# A nanobody against a peptide with a Nif11-like leader

Our target is a ribosomally synthesized peptide with a Nif11-like leader, from Sphingomonadaceae; the sequence may be just one domain of it.

Target sequence: MEDRKHIHDFVHRLWQSPELRARFEADAGAVLAEQGFAEAECALLLDGEFPALGELGMHPLAQMVYSLARNPQIADQISFGDYLEDLE

Starting nanobody: QVQLQESGGGLVQAGGSLRLSCAASGSIISSGFNGWYRQAPGKQRELVAAIRPDGFTLYANSVKGRFTISRDNAANTVYLQMNSLKPEDTAVYYCNVNYPRGGGYYENYWGQGTQVTVSS

This is the structural model for those sequences.
Amino acid sequence: MEDRKHIHDFVHRLWQSPELRARFEADAGAVLAEQGFAEAECALLLDGEFPALGELGMHPLAQMVYSLARNPQIADQISFGDYLEDLE
Amino acid sequence: QVQLQESGGGLVQAGGSLRLSCAASGSIISSGFNGWYRQAPGKQRELVAAIRPDGFTLYANSVKGRFTISRDNAANTVYLQMNSLKPEDTAVYYCNVNYPRGGGYYENYWGQGTQVTVSS
């Protein structure tokens, strides 16, 4: 869990912040570098499909939240927070 | 393009059951997920249940133990079995597909919704 906490914290911030989502949409690579992800981790997050996210050790729920966050129009229109708050 | 059509909504007494269906045109999504959302008047659309191709499911706390999401790949259809319905479940229910389109981007497709009304 602690090895994956950094990744899950990023997904949580991405979901909670319209500004971060907009920056991510404009230049995902720059945002990932600012978050301190290693080059290999960045490649998997940029790939963005569930097999790649699974290689990072992301929980399936976090994978789903990340996929939705990469479409900011949808993220602004739906409620999802209760599930994410229950992740360990 | 994916087109979604919901069916199975209607009026039901509290304690009753309904089964919603969502027929998808084209190929079943192999790497995304299917979701059921609901929206009551004046509220934001909320996720009710979701299912991934690998079988992972999740449910809103308010429906756990009462609702079951499932897929029939041969019929290209996703279902929501709703049991022990309560007036609070009254909403328009929307089927959703979150579908990867490459390059790290996803598309979302929505049906037009089906009304579920639970009378006390």

The site spans helices and loops in the target's second half, with hydrophobic Phe50, Pro60, Met64 and Leu68 alongside polar Glu49, Gln63, Ser67 and Arg70. Residues are numbered sequentially along each chain, without an antibody scheme. Every structure and binding outcome here is computed rather than measured. Each round makes substitutions in the running best and is compared with it.

## The CDR2 loop

Does R52Y cost us anything in binding? Yes, predicted binding falls sharply. The binder's Arg52 packs against target Phe50, Pro60 and Met64 and hydrogen-bonds to Gln63 and the Pro60 backbone. Tyrosine yields no reliable docked arrangement, perhaps because a rigid ring cannot copy arginine's flexible reach and multiple donors.

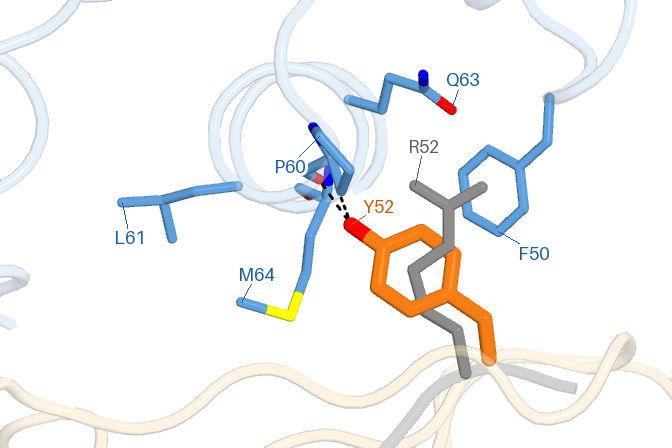
R52Y near target Phe50, Pro60, Gln63 and Met64, with the old side chain gray, the new one orange and target residues blue. Each close-up shows one of several predicted models, with close polar atoms joined by dashes; the description keeps to bonds found in a majority of the models.

Does F56Q help or hurt? It hurts predicted binding. The binder's Phe56 covers target His59, Pro60 and Met64, whereas glutamine reaches only Pro60. A polar amide probably suits this largely nonpolar patch poorly.

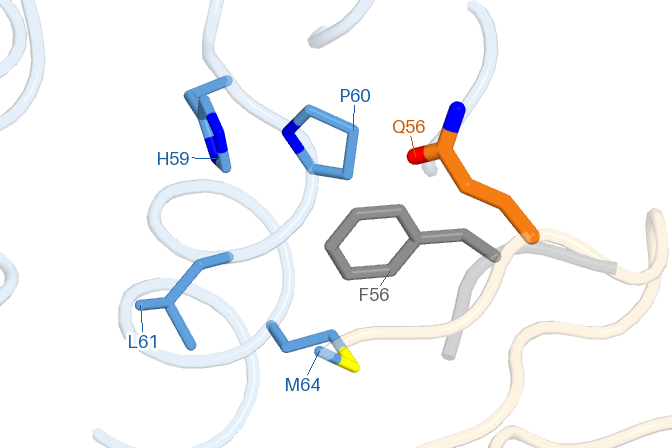
F56Q beside target His59, Pro60 and Met64.

## CDR3 and its neighbouring loops

Could G32M with Y106S boost affinity? No, predicted binding stays about level. The binder's Gly32 only grazes target Phe50, and methionine finds no lasting partner. Serine gives up Tyr106's contacts with target Gly48, but hydrogen bonds to Ser67, Arg70 and Asn71 may compensate.

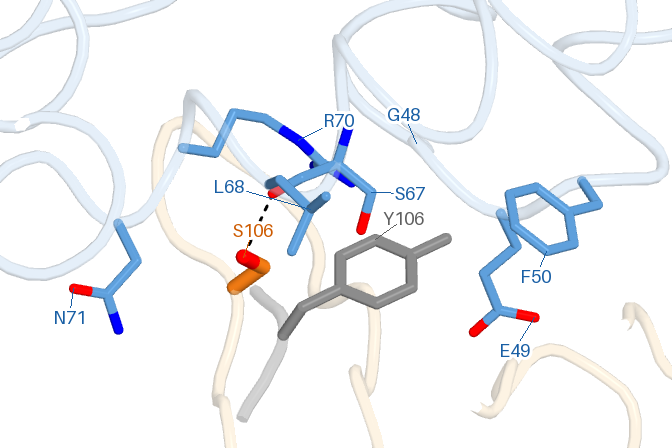
Y106S among target Gly48, Ser67, Arg70 and Asn71.

Do R52E and Y106E cost us anything? Yes, a great deal of predicted binding, and no dependable pose emerges. Glutamate cannot donate Arg52's hydrogen bonds, and at binder position 106 it may be repelled by target Glu49. Either could be responsible.

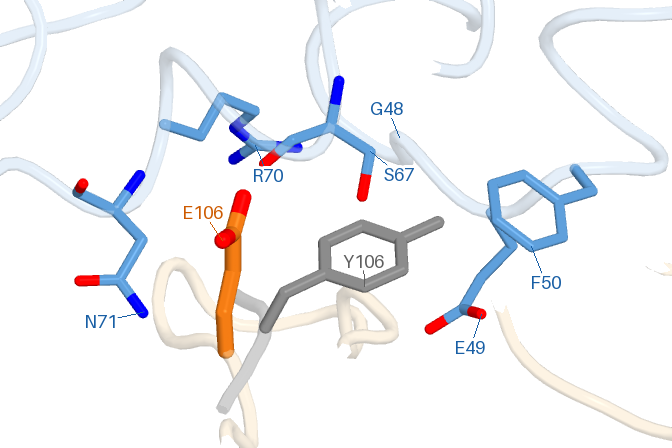
Y106E near target Gly48, Glu49 and Ser67.

Does F56V with G104V help or hurt? Neither, by prediction. Val56 keeps hydrophobic contact with target Pro60 and Met64, while Val104 loses glycine's backbone hydrogen bond to target Arg70. The binder shifts and its Gly103 bonds to Arg70 instead, possibly offsetting that loss.

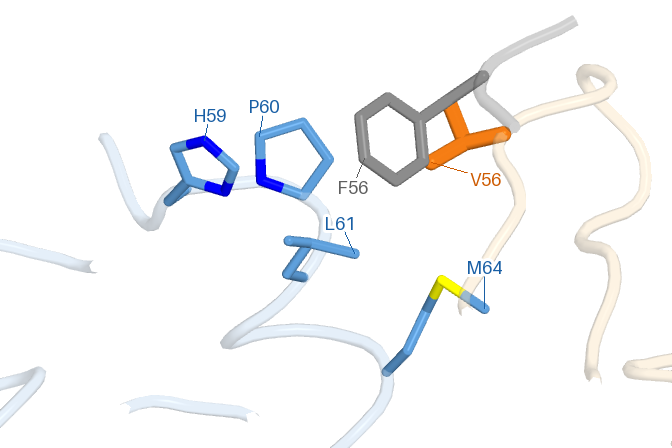
F56V beside target Pro60 and Met64.

Could N108Y strengthen binding? No, it is predicted to stay about the same. The binder's Asn108 touches target Ile74, and the larger tyrosine adds Leu68 and Asn71. However, hydrogen bonds to target Ser67 and Gly48 disappear elsewhere, so the extra packing may simply be a trade.

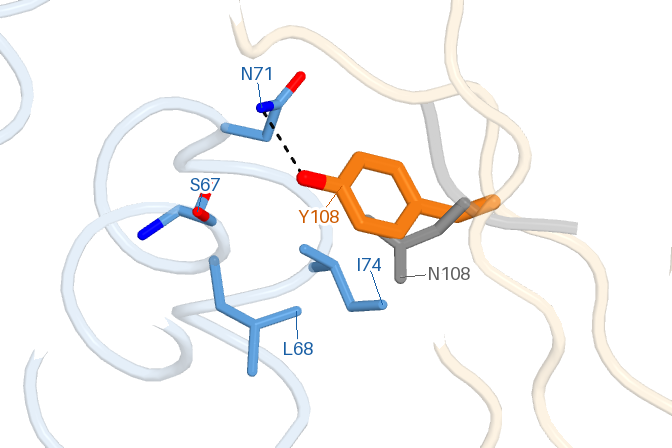
N108Y near target Leu68, Asn71 and Ile74.

## The edges of the site

Do S31R and L58Y cost us anything? No, the pair gains predicted binding and becomes the running best. The binder's Ser31 has no stable contact, but arginine forms a salt bridge with target Glu49. Tyr58 exchanges leucine's contact with target Tyr83 for Leu61 and Phe80. Both charge pairing and broader packing are plausible contributors.

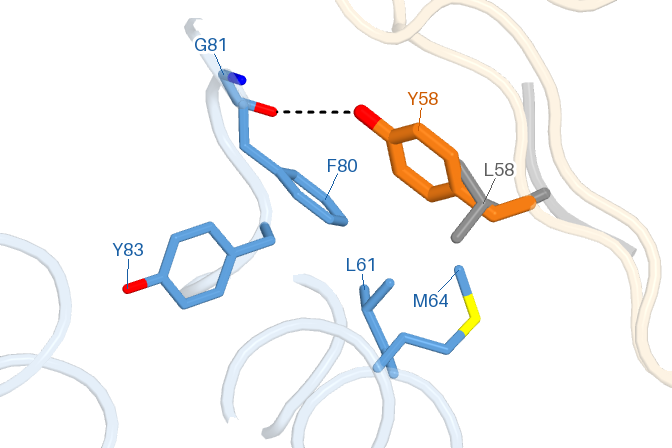
L58Y among target Leu61, Phe80 and Tyr83.

Does Y105L help or hurt? It helps predicted binding, and we carry it forward. The binder's Tyr105 only brushes target Glu25 and Arg70, whereas leucine packs against Arg70, whose side chain has a nonpolar stem. The binder's Asn98 and Tyr106 also gain contacts with target Asn71, suggesting a better-seated loop.

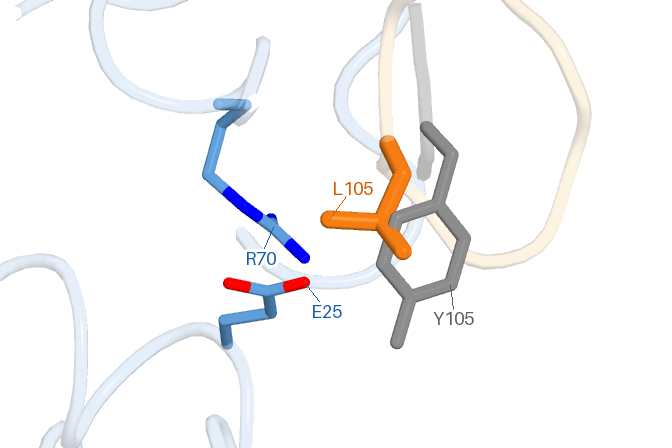
Y105L near target Glu25 and Arg70.

## Across the central helix

Could R52F with L105R raise affinity? No, predicted binding drops steeply. Phe52 still packs against target Phe50 and Pro60 but cannot make arginine's hydrogen bonds. Arg105 loses leucine's hold on target Arg70, possibly through like-charge repulsion, and the salt bridge to Glu49 goes too.

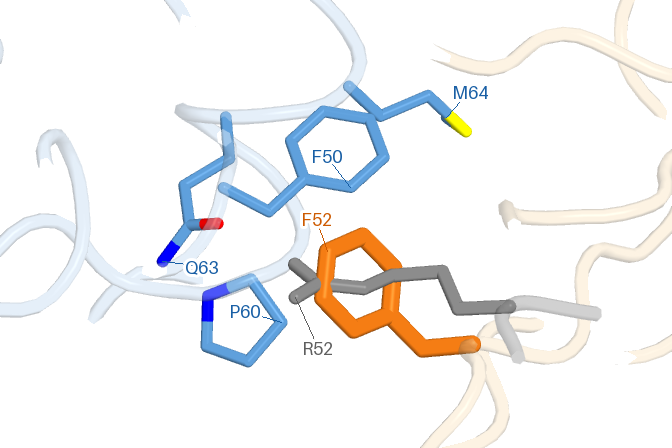
R52F beside target Phe50, Pro60, Gln63 and Met64.

Does Y106Q cost us anything? Yes, the predicted loss is large. In the running best, Tyr106 packs against target Ser67, Arg70 and Asn71 and hydrogen-bonds to the backbones of Gly48 and Arg70. Glutamine makes just a hydrogen bond to Ser67, and the Glu49 salt bridge is lost. The tyrosine may help position the surrounding loops.

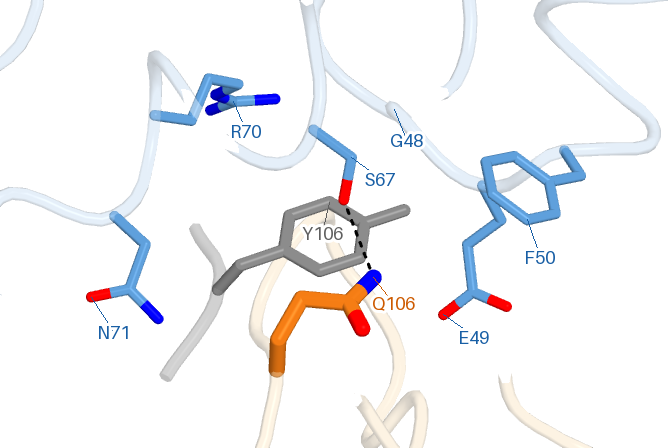
Y106Q among target Gly48, Ser67, Arg70 and Asn71.

Does G32S with Y58L help or hurt? It hurts predicted binding badly. Ser32 makes no lasting contact, and restoring Leu58 keeps target Leu61 but loses Phe80. The binder's Arg31 also parts from target Glu49. Either the missing ring or a disturbed CDR1 could explain the decline.

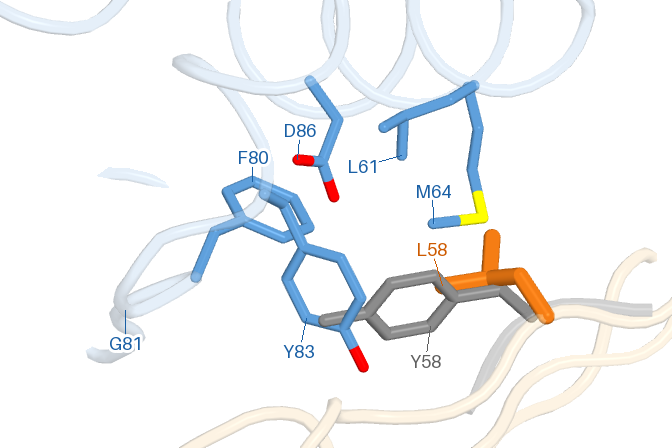
Y58L near target Leu61, Phe80 and Tyr83.

Could F33Y with N98T tighten binding? No, it is expected to weaken greatly. The binder's Phe33 lies against target Met64 and Leu68; tyrosine trades Leu68 for Phe50 and hydrogen-bonds to the Met64 backbone. The shorter Thr98 loses asparagine's hydrogen bonds to target Ser67 and Asn71, which the new bond apparently cannot make up for.

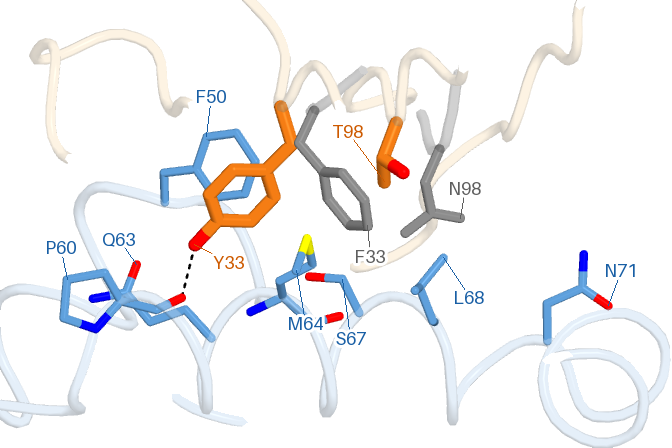
F33Y and N98T near target Met64, Ser67, Leu68 and Asn71.

Do F33Y and Y106L cost us anything? Yes, much predicted binding is lost. This time Tyr33 touches only target Met64, while Leu106 packs only against Ser67 and makes neither of Tyr106's hydrogen bonds. Both designs with Tyr33 fare poorly, but neither tests it alone.

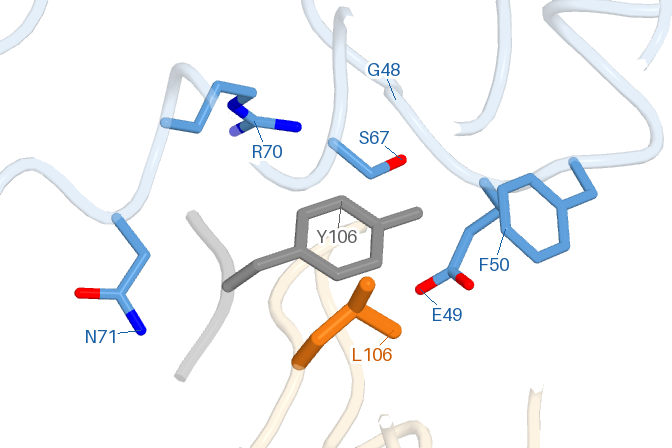
Y106L near target Gly48, Ser67 and Arg70.

Does G103E with Y106S help or hurt? It hurts, by a wide predicted margin. Glu103 merely skims target Leu46, as glycine does. Ser106 hydrogen-bonds to target Ser67 and Asn71 but loses the ring's packing, and the binder's Asn98 and Asn108 lose their bonds to Asn71. Serine was tolerated earlier, so the glutamate or the changed background may matter here.

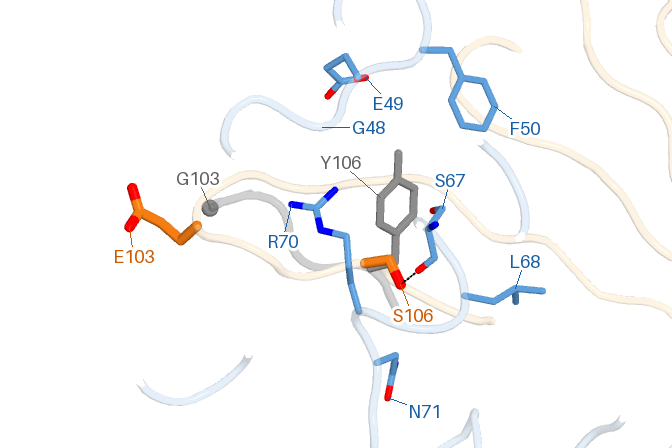
Y106S beside target Ser67, Arg70 and Asn71.

Could F56I with Y106H improve affinity? No, predicted binding is far weaker. Of Phe56's partners, target His59, Pro60, Leu61 and Met64, isoleucine keeps only Pro60. His106 replaces tyrosine's contacts with a hydrogen bond to target Glu49, which loses its salt bridge with the binder's Arg31. Both positions cover less of the target, a likely cause.

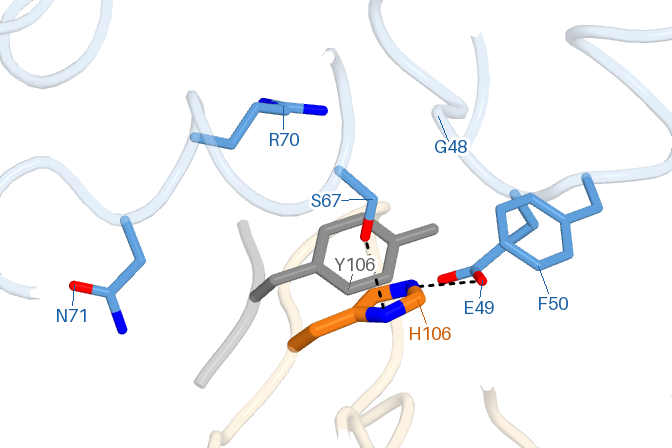
Y106H near target Gly48, Glu49 and Ser67.

Do R52I and P100Y cost us anything? Yes, predicted binding suffers heavily. Ile52 preserves packing against target Phe50, Pro60 and Met64 but makes no hydrogen bonds. Tyr100 leaves proline's partner, target Glu49, to pack and hydrogen-bond with Arg70. Despite the second substitution, this fits the idea that packing alone is insufficient at binder position 52.

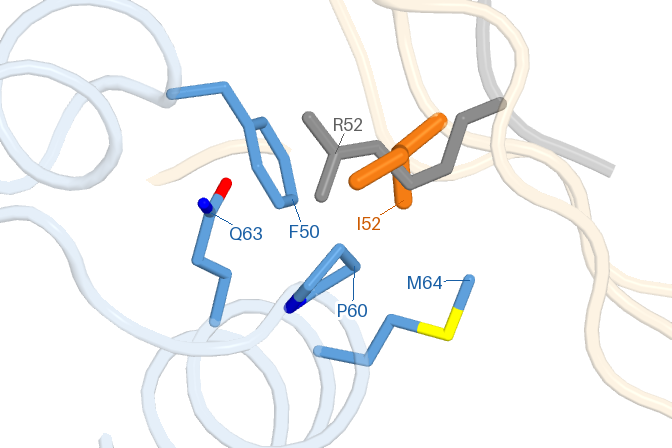
R52I among target Phe50, Pro60, Gln63 and Met64.

Does F33I help or hurt? It hurts predicted binding severely. Isoleucine keeps target Met64 and gains Phe50 but, like tyrosine, loses Leu68; the Glu49 salt bridge also disappears. Since this substitution comes alone, we can infer that the position depends on shape as well as hydrophobicity.

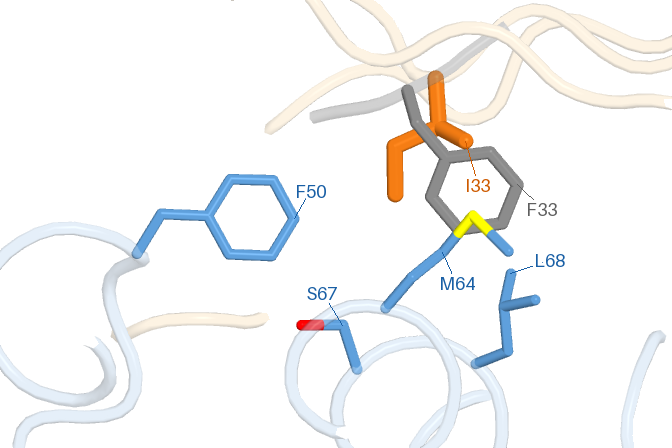
F33I near target Phe50, Met64 and Leu68.

Could F56W with N108D boost affinity? Yes, predicted binding improves, and the pair joins the running best. Trp56 packs against target Pro60 and Leu61 but gives up His59 and Met64, while the binder's Tyr58 picks up Met64 and Tyr83. Asp108 keeps asparagine's hydrogen bond to target Asn71 and loses Ile74. Rearranged aromatic packing may help, but the contacts do not clearly explain the gain.

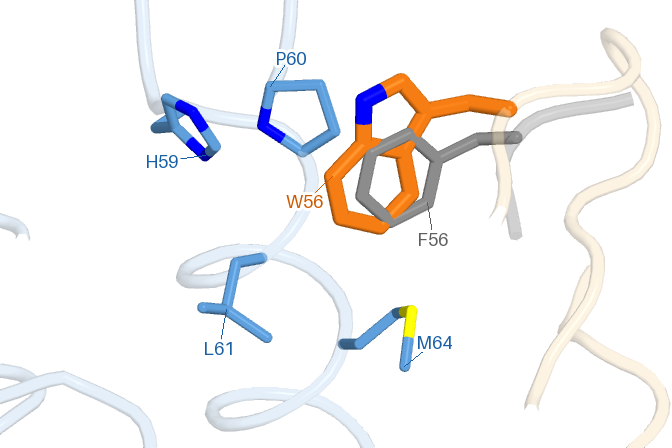
F56W beside target His59, Pro60, Leu61 and Met64.

## The whole interface

The best design overall carries S31R, F56W, L58Y, Y105L and N108D. It is predicted to bind far better than the starting nanobody, with a confidently modelled interface.

Final sequence: QVQLQESGGGLVQAGGSLRLSCAASGSIISRGFNGWYRQAPGKQRELVAAIRPDGWTYYANSVKGRFTISRDNAANTVYLQMNSLKPEDTAVYYCNVNYPRGGGLYEDYWGQGTQVTVSS

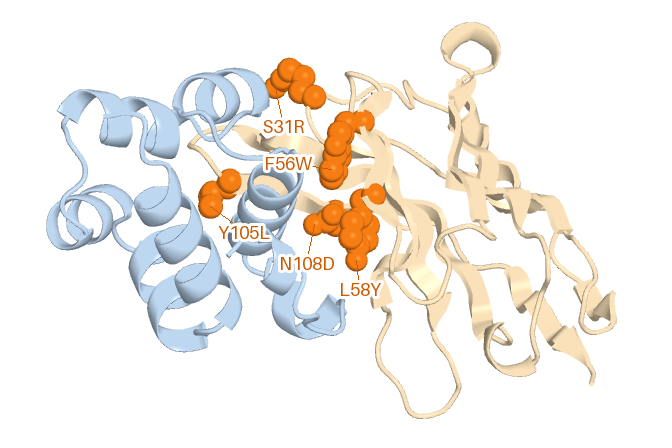
The final complex, with the target pale blue, the binder pale orange and side chains that differ from the start as orange spheres.

What does this target want? At the centre, the predictions favor binder Phe33 against target Met64 and Leu68, and Arg52 both packing against Phe50 and Pro60 and hydrogen-bonding to Gln63. They favor Tyr106 spanning target Gly48, Ser67 and Arg70, with Asn98 bonding to Ser67.

Around that centre, they favor aromatic side chains at binder positions 56 and 58 over target Pro60 and Leu61, a positive charge at 31 facing Glu49, leucine at 105 against Arg70, and a hydrogen-bonding group at 108 for Asn71. The support for Arg31, Trp56, Tyr58 and Asp108 comes from paired substitutions. The binder's framework residues Tyr37, Gln44, Arg45 and Trp110 pack around target Ile78, though none was varied.

The predictions argue against replacing binder Arg52 or Phe33, placing a polar amide at 56, or exchanging Tyr106, where only serine was tolerated, and only once. They also discourage disturbing the salt bridge to target Glu49, whose loss accompanies many of the steepest declines.